The starting design was a 69-residue minibinder that lay with its N-terminal tail along a strand of its target, a DUF192 domain-containing protein from an unclassified Bordetella. Every structure here was modeled, and every verdict on binding is a prediction rather than a measurement.

Target: MAGPTHAQGITEPQAVLPKTQLSAGIHIIQAEVANSDETRQRGLMFRKRLDGNDGMLFVFERPDKQCFWMHNTPLPLSIAFIADDGTIVNIDDMAPETDDTHCSRKPVRYALEMAQGWFADHGISAGKKIDGLP

Starting binder: GWLPVYDFTLEELKKILKSPEKLEELGLNEKSKKKLEKAVKKMEKEGIKEASVGFNNLQPLETSITIKK

Modelled complex:
Amino acid sequence: MAGPTHAQGITEPQAVLPKTQLSAGIHIIQAEVANSDETRQRGLMFRKRLDGNDGMLFVFERPDKQCFWMHNTPLPLSIAFIADDGTIVNIDDMAPETDDTHCSRKPVRYALEMAQGWFADHGISAGKKIDGLP
Amino acid sequence: GWLPVYDFTLEELKKILKSPEKLEELGLNEKSKKKLEKAVKKMEKEGIKEASVGFNNLQPLETSITIKK
Repeated sequence: MAGPTHAQGITEPQAVLPKTQLSAGIHIIQAEVANSDETRQRGLMFRKRLDGNDGMLFVFERPDKQCFWMHNTPLPLSIAFIADDGTIVNIDDMAPETDDTHCSRKPVRYALEMAQGWFADHGISAGKKIDGLP
Repeated sequence: GWLPVYDFTLEELKKILKSPEKLEELGLNEKSKKKLEKAVKKMEKEGIKEASVGFNNLQPLETSITIKK
């Protein structure tokens, strides 16, 4: 008799997702695109490395309040919540391996995870625009 | 990563905790159940009637709870 499988859990990173190029002013971002319930929830769980200008873009079907967490996520990340028009609503720094939620202050169509500090290091803050969004 | 979040009233959360069928349906592990119990007790103590609860759809089901005002 086969028992339920949910006791085993996710223990590995998801496969590298298709990438798209984004920009914030002069800065180029190479983002994996997570656009399904499963890929968005797995995100960067268990991922050990995220190079320079690499990130993950989360795409939602319509604007809504969105929340993120760092469950099973060893890399320190920053998240930018991005409105339908490409404007950054808010940016949060997220500590590795934490379960507290980080939510958009307004409805958003996108979220972009980068290595922690990436936005600040590049002079990018709320109100700035991300171009290239699908 | 993304955490889907749903709003619950205190009364809804209490019904979930008292129903073995609902606990199984949601797939809450013991750790998540204890978090929810602790949140309900705090809500009762502070007179808070609503909470936002994040449930991942991955296995095992894990939760994050934010008590509303």

The binder's Gly1 and Leu3 made backbone hydrogen bonds to the target's Trp69 and Cys67, with Trp2 settled into a pocket alongside. The binder's Asn56, Glu62 and Ser64 gathered around target Trp69, and its Lys35 formed a salt bridge with target Asp99. This was the initial working design, the best so far, against which candidates were compared.

The first candidate was Trp2His. The tryptophan packed against the target's Asp37, Arg40, Gln41, Phe60 and Phe68, and hydrogen bonded to its Gln66 and Arg40 backbone. Predicted affinity was similar to the working design's, and the mutation was not kept. Histidine lost only the Asp37 contact, suggesting that a smaller aromatic ring with a hydrogen-bonding nitrogen can do much the same job.

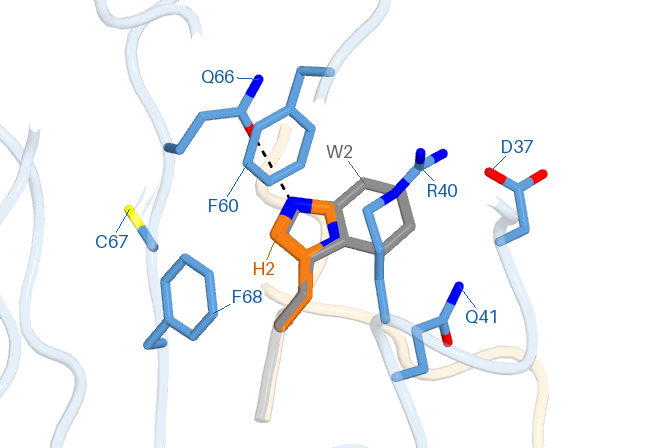
Trp2His near the target's Arg40, Gln41, Phe60 and Phe68, with the old side chain in gray, the new one in orange and target residues in blue. Here and below, any dashes link polar atoms that lie close in one sampled model; the description keeps to bonds found in a majority of the models.

Next came Pro60Gly+Glu62Gln+Thr66Ile. The proline and threonine grazed the target's Gly9 and Thr101 respectively, while the glutamate packed on its Trp69 and His71. This variant was predicted to engage the target about as strongly as the working design, which stayed in place. Glycine made no steady contact, glutamine kept the glutamate's partners, and isoleucine packed on Thr101. These modest shifts apparently added up to little.

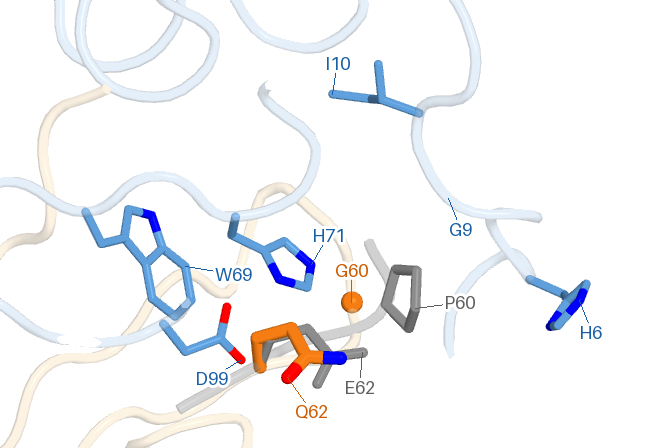
Glu62Gln and Pro60Gly, with the target's Gly9, Trp69 and His71.

Gly1Val+Leu3Thr+Gln59Thr changed three residues whose backbones hydrogen bonded to the target, at Trp69, Cys67 and Ile10 respectively. The combination gave looser predicted binding and was dropped. The model could not place this binder with confidence, so there were no new contacts to read and no way to blame one mutation.

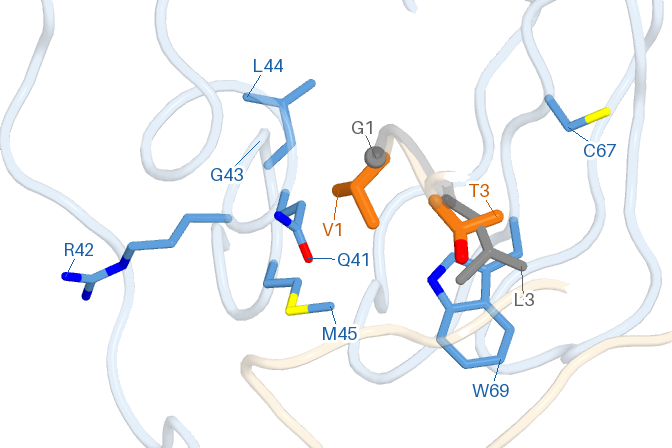
Gly1Val and Leu3Thr, with the target's Met45, Cys67 and Trp69.

In Leu3Asp+Val5Leu+Ser64Lys, the original leucine and serine both packed on target Trp69, the serine also bonded to the backbone of target Asp99, and the valine rested on target Cys67. By prediction, this candidate bound worse, and it was set aside. Aspartate kept the backbone bond at position 3, but Leu5 and Lys64 only brushed the target, and both links to Asp99 disappeared. Lost packing and a charge placed against aromatic rings may each have contributed.

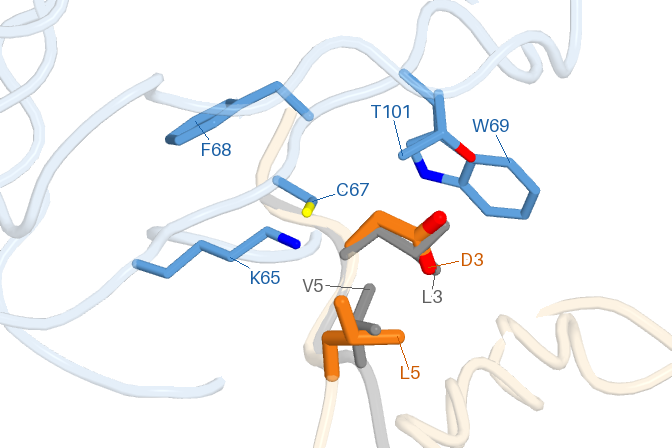
Leu3Asp and Val5Leu beside the target's Cys67, Phe68 and Trp69.

Asn56Ile+Pro60Gly+Glu62Gln replaced an asparagine that packed on target Trp69, along with the proline near target Gly9 and the glutamate on target Trp69 and His71. The computed verdict was favorable, and this became the working design.

The binder shifted its pose. Ile56 packed on the target's Gln8, Trp69 and His71, Gly60 made a backbone bond with target Ala7, and Gln62 hydrogen bonded to the backbone of target Gln41. The binder's Lys35 lost its salt bridge, but its Glu50 gained one with target Lys65, and its Ser52 and Gln59 bonded to target Thr101 and His6. Since the mutations at 60 and 62 had appeared in a neutral candidate, a hydrophobic residue against Trp69 is a tempting explanation, though Asn56Ile was never tested alone.

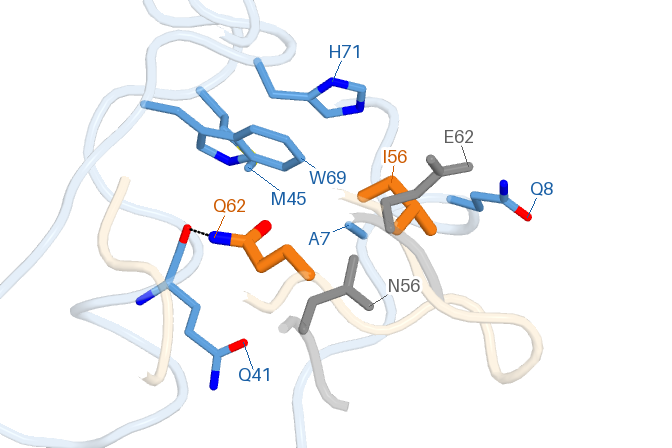
Glu62Gln and Asn56Ile near the target's Gln41, Trp69 and His71, with the old binder laid onto the new pose.

Leu3Arg altered the leucine that lay on target Trp69 and paired its backbone with target Cys67. It left the binder far weaker in the prediction and was discarded. No reliable pose emerged, but a long, charged side chain may be a poor fit for this largely nonpolar spot.

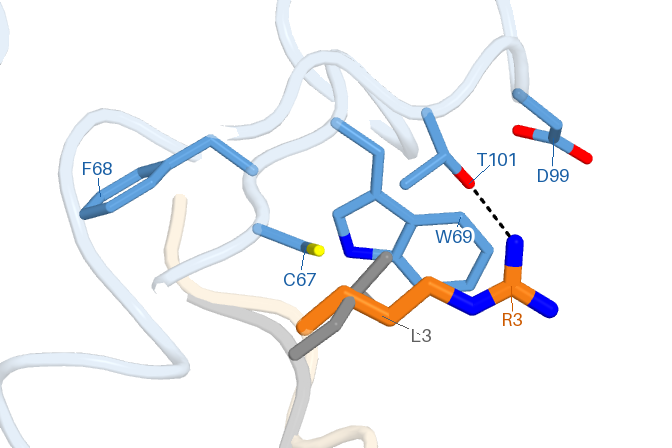
Leu3Arg, with the target's Cys67, Phe68 and Trp69.

Leu3Phe+Glu50Lys+Phe55Met changed that same leucine, the glutamate paired with target Lys65, and a phenylalanine that skimmed target Trp69. Predicted affinity was far lower, so the working design stood. Phe3 touched more of the target, including Phe68 and Thr101, but Lys50 and Met55 made no steady contact, and the pose moved. Swapping the salt bridge for a like charge is one plausible cause among the three.

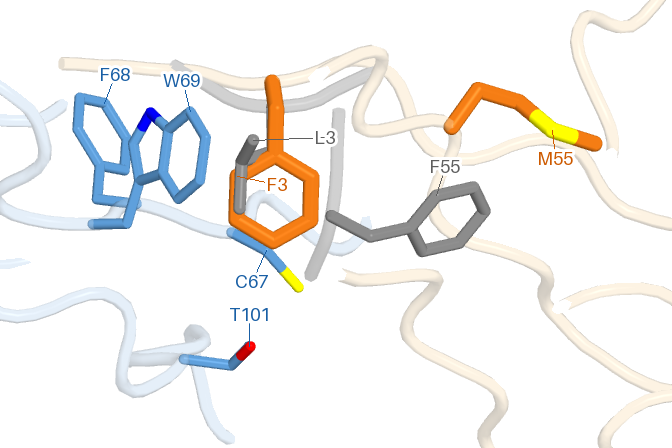
Leu3Phe and Phe55Met near the target's Cys67, Phe68, Trp69 and Thr101.

Gly60Phe put a ring on the glycine whose backbone bonded to target Ala7. The variant was modeled as engaging the target far less strongly and was not kept. Phenylalanine packed on the target's Gly9 and Ile10, but the Ala7 bond went, and the binder slid, losing its Glu50 and Ser52 links. The new packing seems to have come at the cost of the pose.

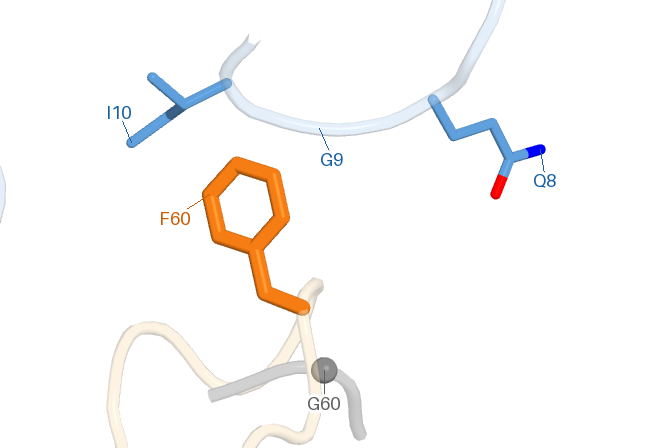
Gly60Phe beside the target's Gln8, Gly9 and Ile10.

Gly60Asn tried a smaller, polar residue at the same Ala7 contact. It produced much looser predicted binding and was dropped too. Asparagine only grazed Ala7, the pose moved, and the binder's Glu50, Ser52 and Gln59 lost their polar contacts. With two such different replacements faring alike, this pose probably depends on glycine's small size or backbone freedom.

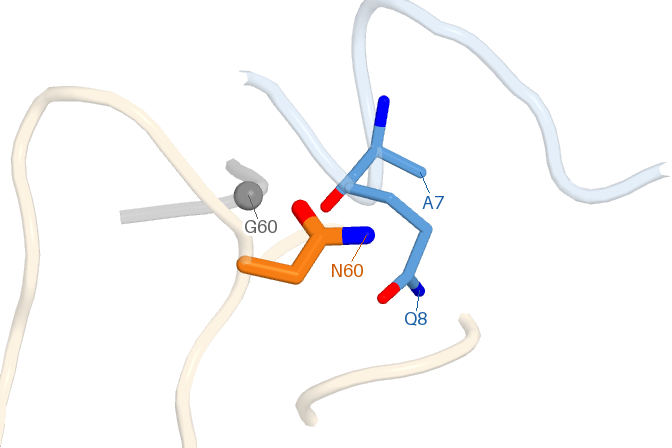
Gly60Asn beside the target's Ala7 and Gln8.

Leu61Arg replaced a leucine packed on the target's Pro4 and His6. With it in place, the binder was expected to bind better, and the mutation was carried forward. Arginine made only glancing contact with target Ala7, so the contacts do not explain the gain.

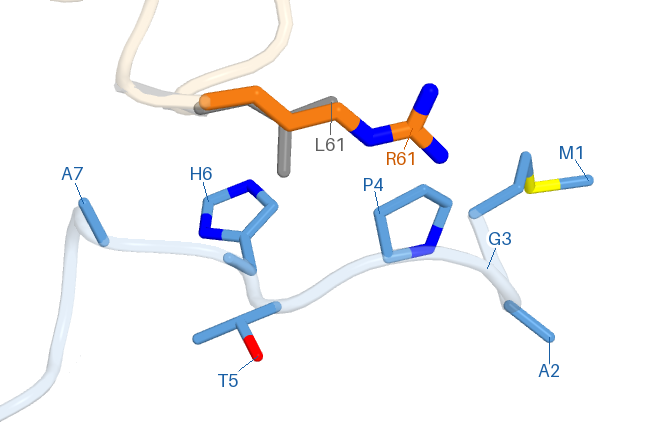
Leu61Arg alongside the target's Pro4, His6 and Ala7.

Gln62Val changed the glutamine that bonded to the backbone of target Gln41 and packed on both Gln41 and Trp69. The predicted verdict was strongly unfavorable, and glutamine stayed. Valine kept only the Trp69 contact. Short and nonpolar, it cannot make that hydrogen bond, which likely accounts for much of the loss.

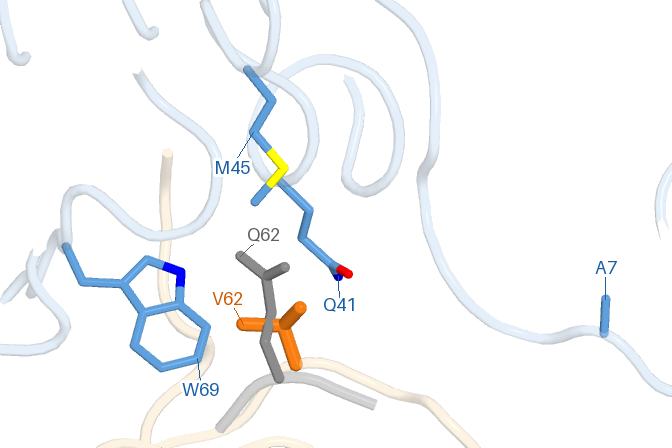
Gln62Val, with the target's Gln41 and Trp69.

Gly1Arg added a side chain to the terminal residue, whose backbone bonded to target Trp69. This left a much weaker binder by prediction, and it was rejected. Yet arginine kept that bond, packed on the target's Met45 and Thr73, and formed a salt bridge with its Glu113. The binder's Gln62 did lose its packing on target Gln41, but the contacts hardly explain so large a drop.

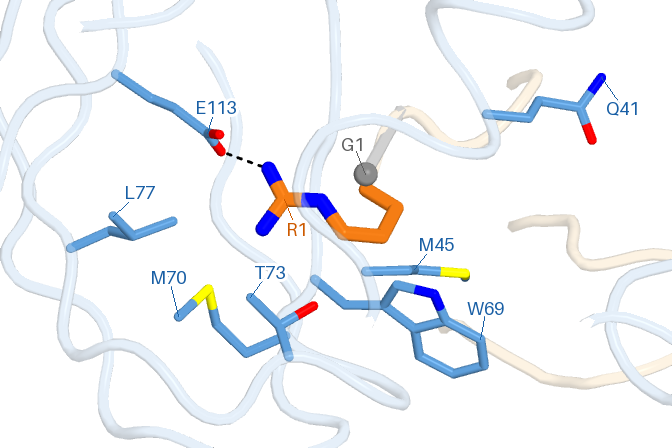
Gly1Arg among the target's Met45, Trp69, Thr73 and Glu113.

Phe55Leu trimmed the phenylalanine that lightly touched target Trp69. Predicted affinity was lower, so the ring was retained. Leucine made the same faint contact, leaving no clear cause at the interface. The phenylalanine may instead help support the binder's own fold.

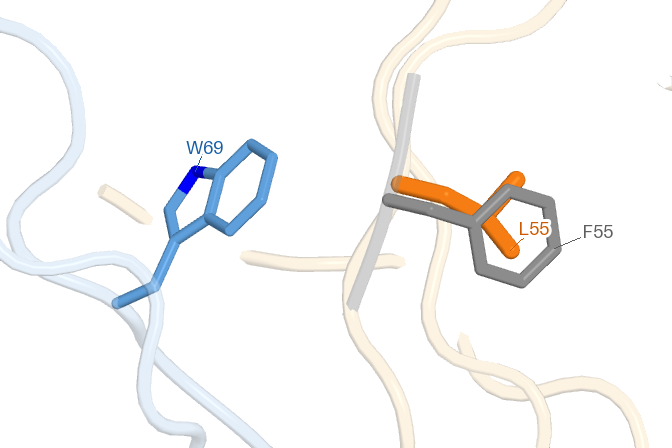
Phe55Leu near the target's Trp69.

Thr66Ile was then tried alone, at a threonine that now just reached the target's Lys65 and Cys67. The variant was predicted to engage the target more strongly and became the working design. Isoleucine packed on both residues, although the binder's Leu3 lost some packing on Cys67. A larger nonpolar side chain probably covers the cysteine and the lysine's hydrocarbon stem better. In the earlier neutral trio, it had sat in another pose and faced target Thr101.

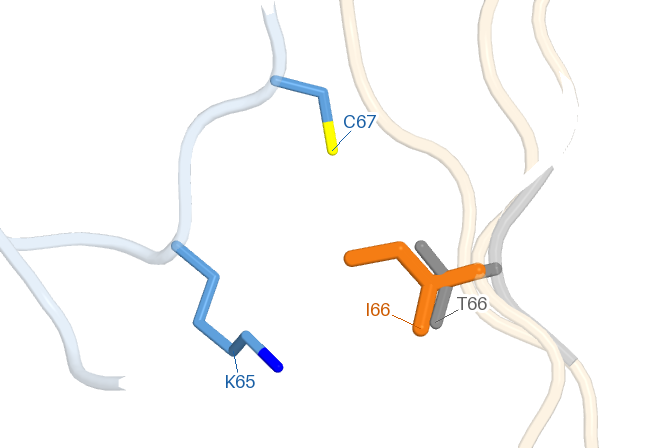
Thr66Ile beside the target's Lys65 and Cys67.

Asp7Glu lengthened an aspartate that had no steady contact with the target. It gave tighter predicted binding and was kept. The glutamate came close to target Asp64, a like charge that would not be expected to help. The binder's Leu3 gained packing on target Phe68, but the reason for the improvement is unclear.

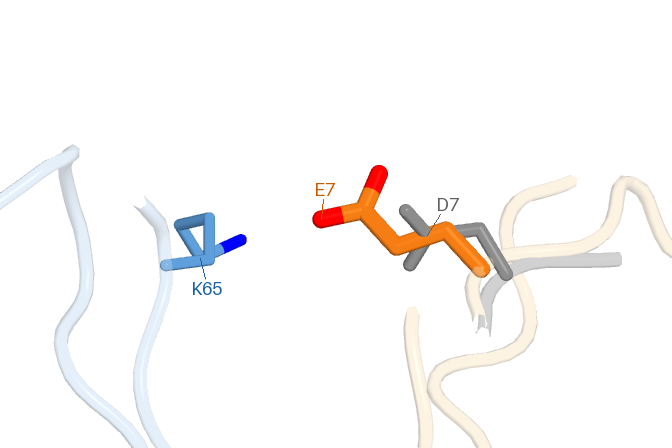
Asp7Glu near the target's Lys65.

Ser32Thr changed a helix residue with no lasting target contact. The binder was expected to bind about the same, and serine stayed. Threonine also remained clear of the target. The binder's Leu3 lost its packing on target Phe68 at no evident cost, so that contact is probably not decisive.

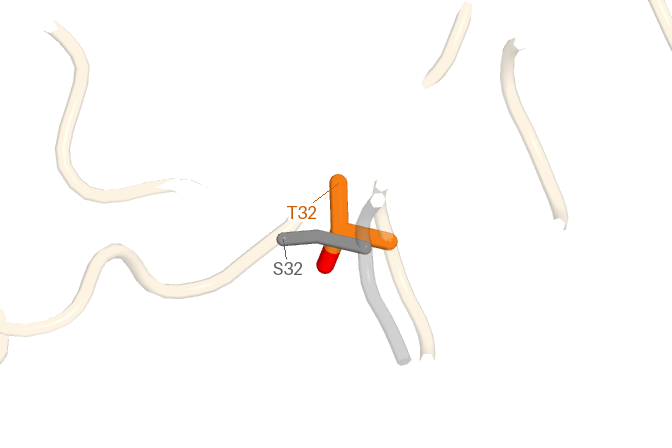
Ser32Thr, with no target residue close enough to be drawn.

Glu50Arg+Leu58Ile+Gln62Ile replaced the glutamate paired with target Lys65, a leucine by now without steady contact, and the glutamine bonded to target Gln41. The computed verdict was strongly unfavorable, and the candidate was dropped. Ile58 packed on the target's Ile10 and Gln41, but Arg50 and Ile62 held no steady contact, and the shifted binder lost its Ser52 bonds to target Thr101. Removing two polar anchors together probably outweighed the added packing.

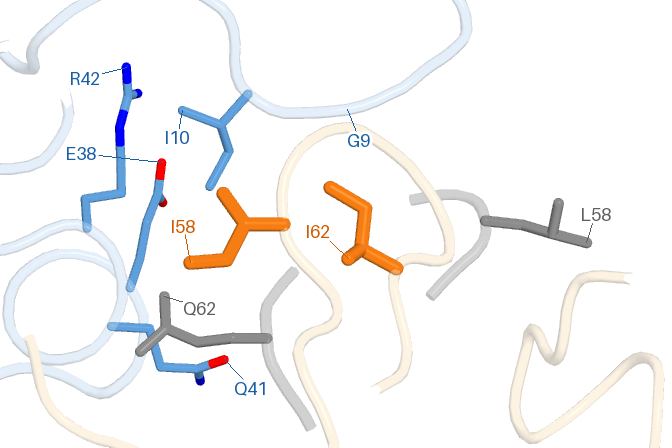
Leu58Ile and Gln62Ile near the target's Ile10, Gln41 and Arg42, with the old binder laid onto the new pose.

The best design overall carried Asp7Glu+Asn56Ile+Pro60Gly+Leu61Arg+Glu62Gln+Thr66Ile. It was predicted to bind far better than the start, with a confidently modeled interface.

Final binder: GWLPVYEFTLEELKKILKSPEKLEELGLNEKSKKKLEKAVKKMEKEGIKEASVGFINLQGRQTSIIIKK

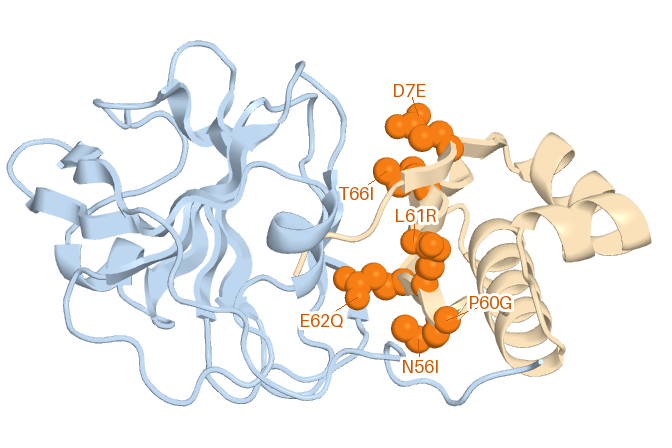
The final complex, with the target in pale blue, the binder in pale orange and the side chains that differ from the start as orange spheres.

For this target, the predictions favor a binder tail that pairs its backbone with the target's Cys67 and Trp69, with glycine at position 1, tryptophan or histidine at 2, and leucine at 3. They favor hydrophobic cover from the binder's Ile56 on target Trp69 and its Ile66 on target Lys65 and Cys67. Three polar anchors complete the modeled interface: the binder's Gln62 to the backbone of target Gln41, its Glu50 to target Lys65, and its Ser52 to target Thr101. Glycine at binder position 60 appears to permit this pose, while Phe55, Arg61 and Glu7 were preferred for reasons the contacts leave open.

The predictions argue against arginine at binder positions 1 or 3, larger residues at 60 in this pose, and branched nonpolar residues at 62. A positive charge at 50 is also suspect, though it was only tried in combination. Extra contacts were no guarantee of better predicted binding, especially when they came with the loss of existing hydrogen bonds and salt bridges.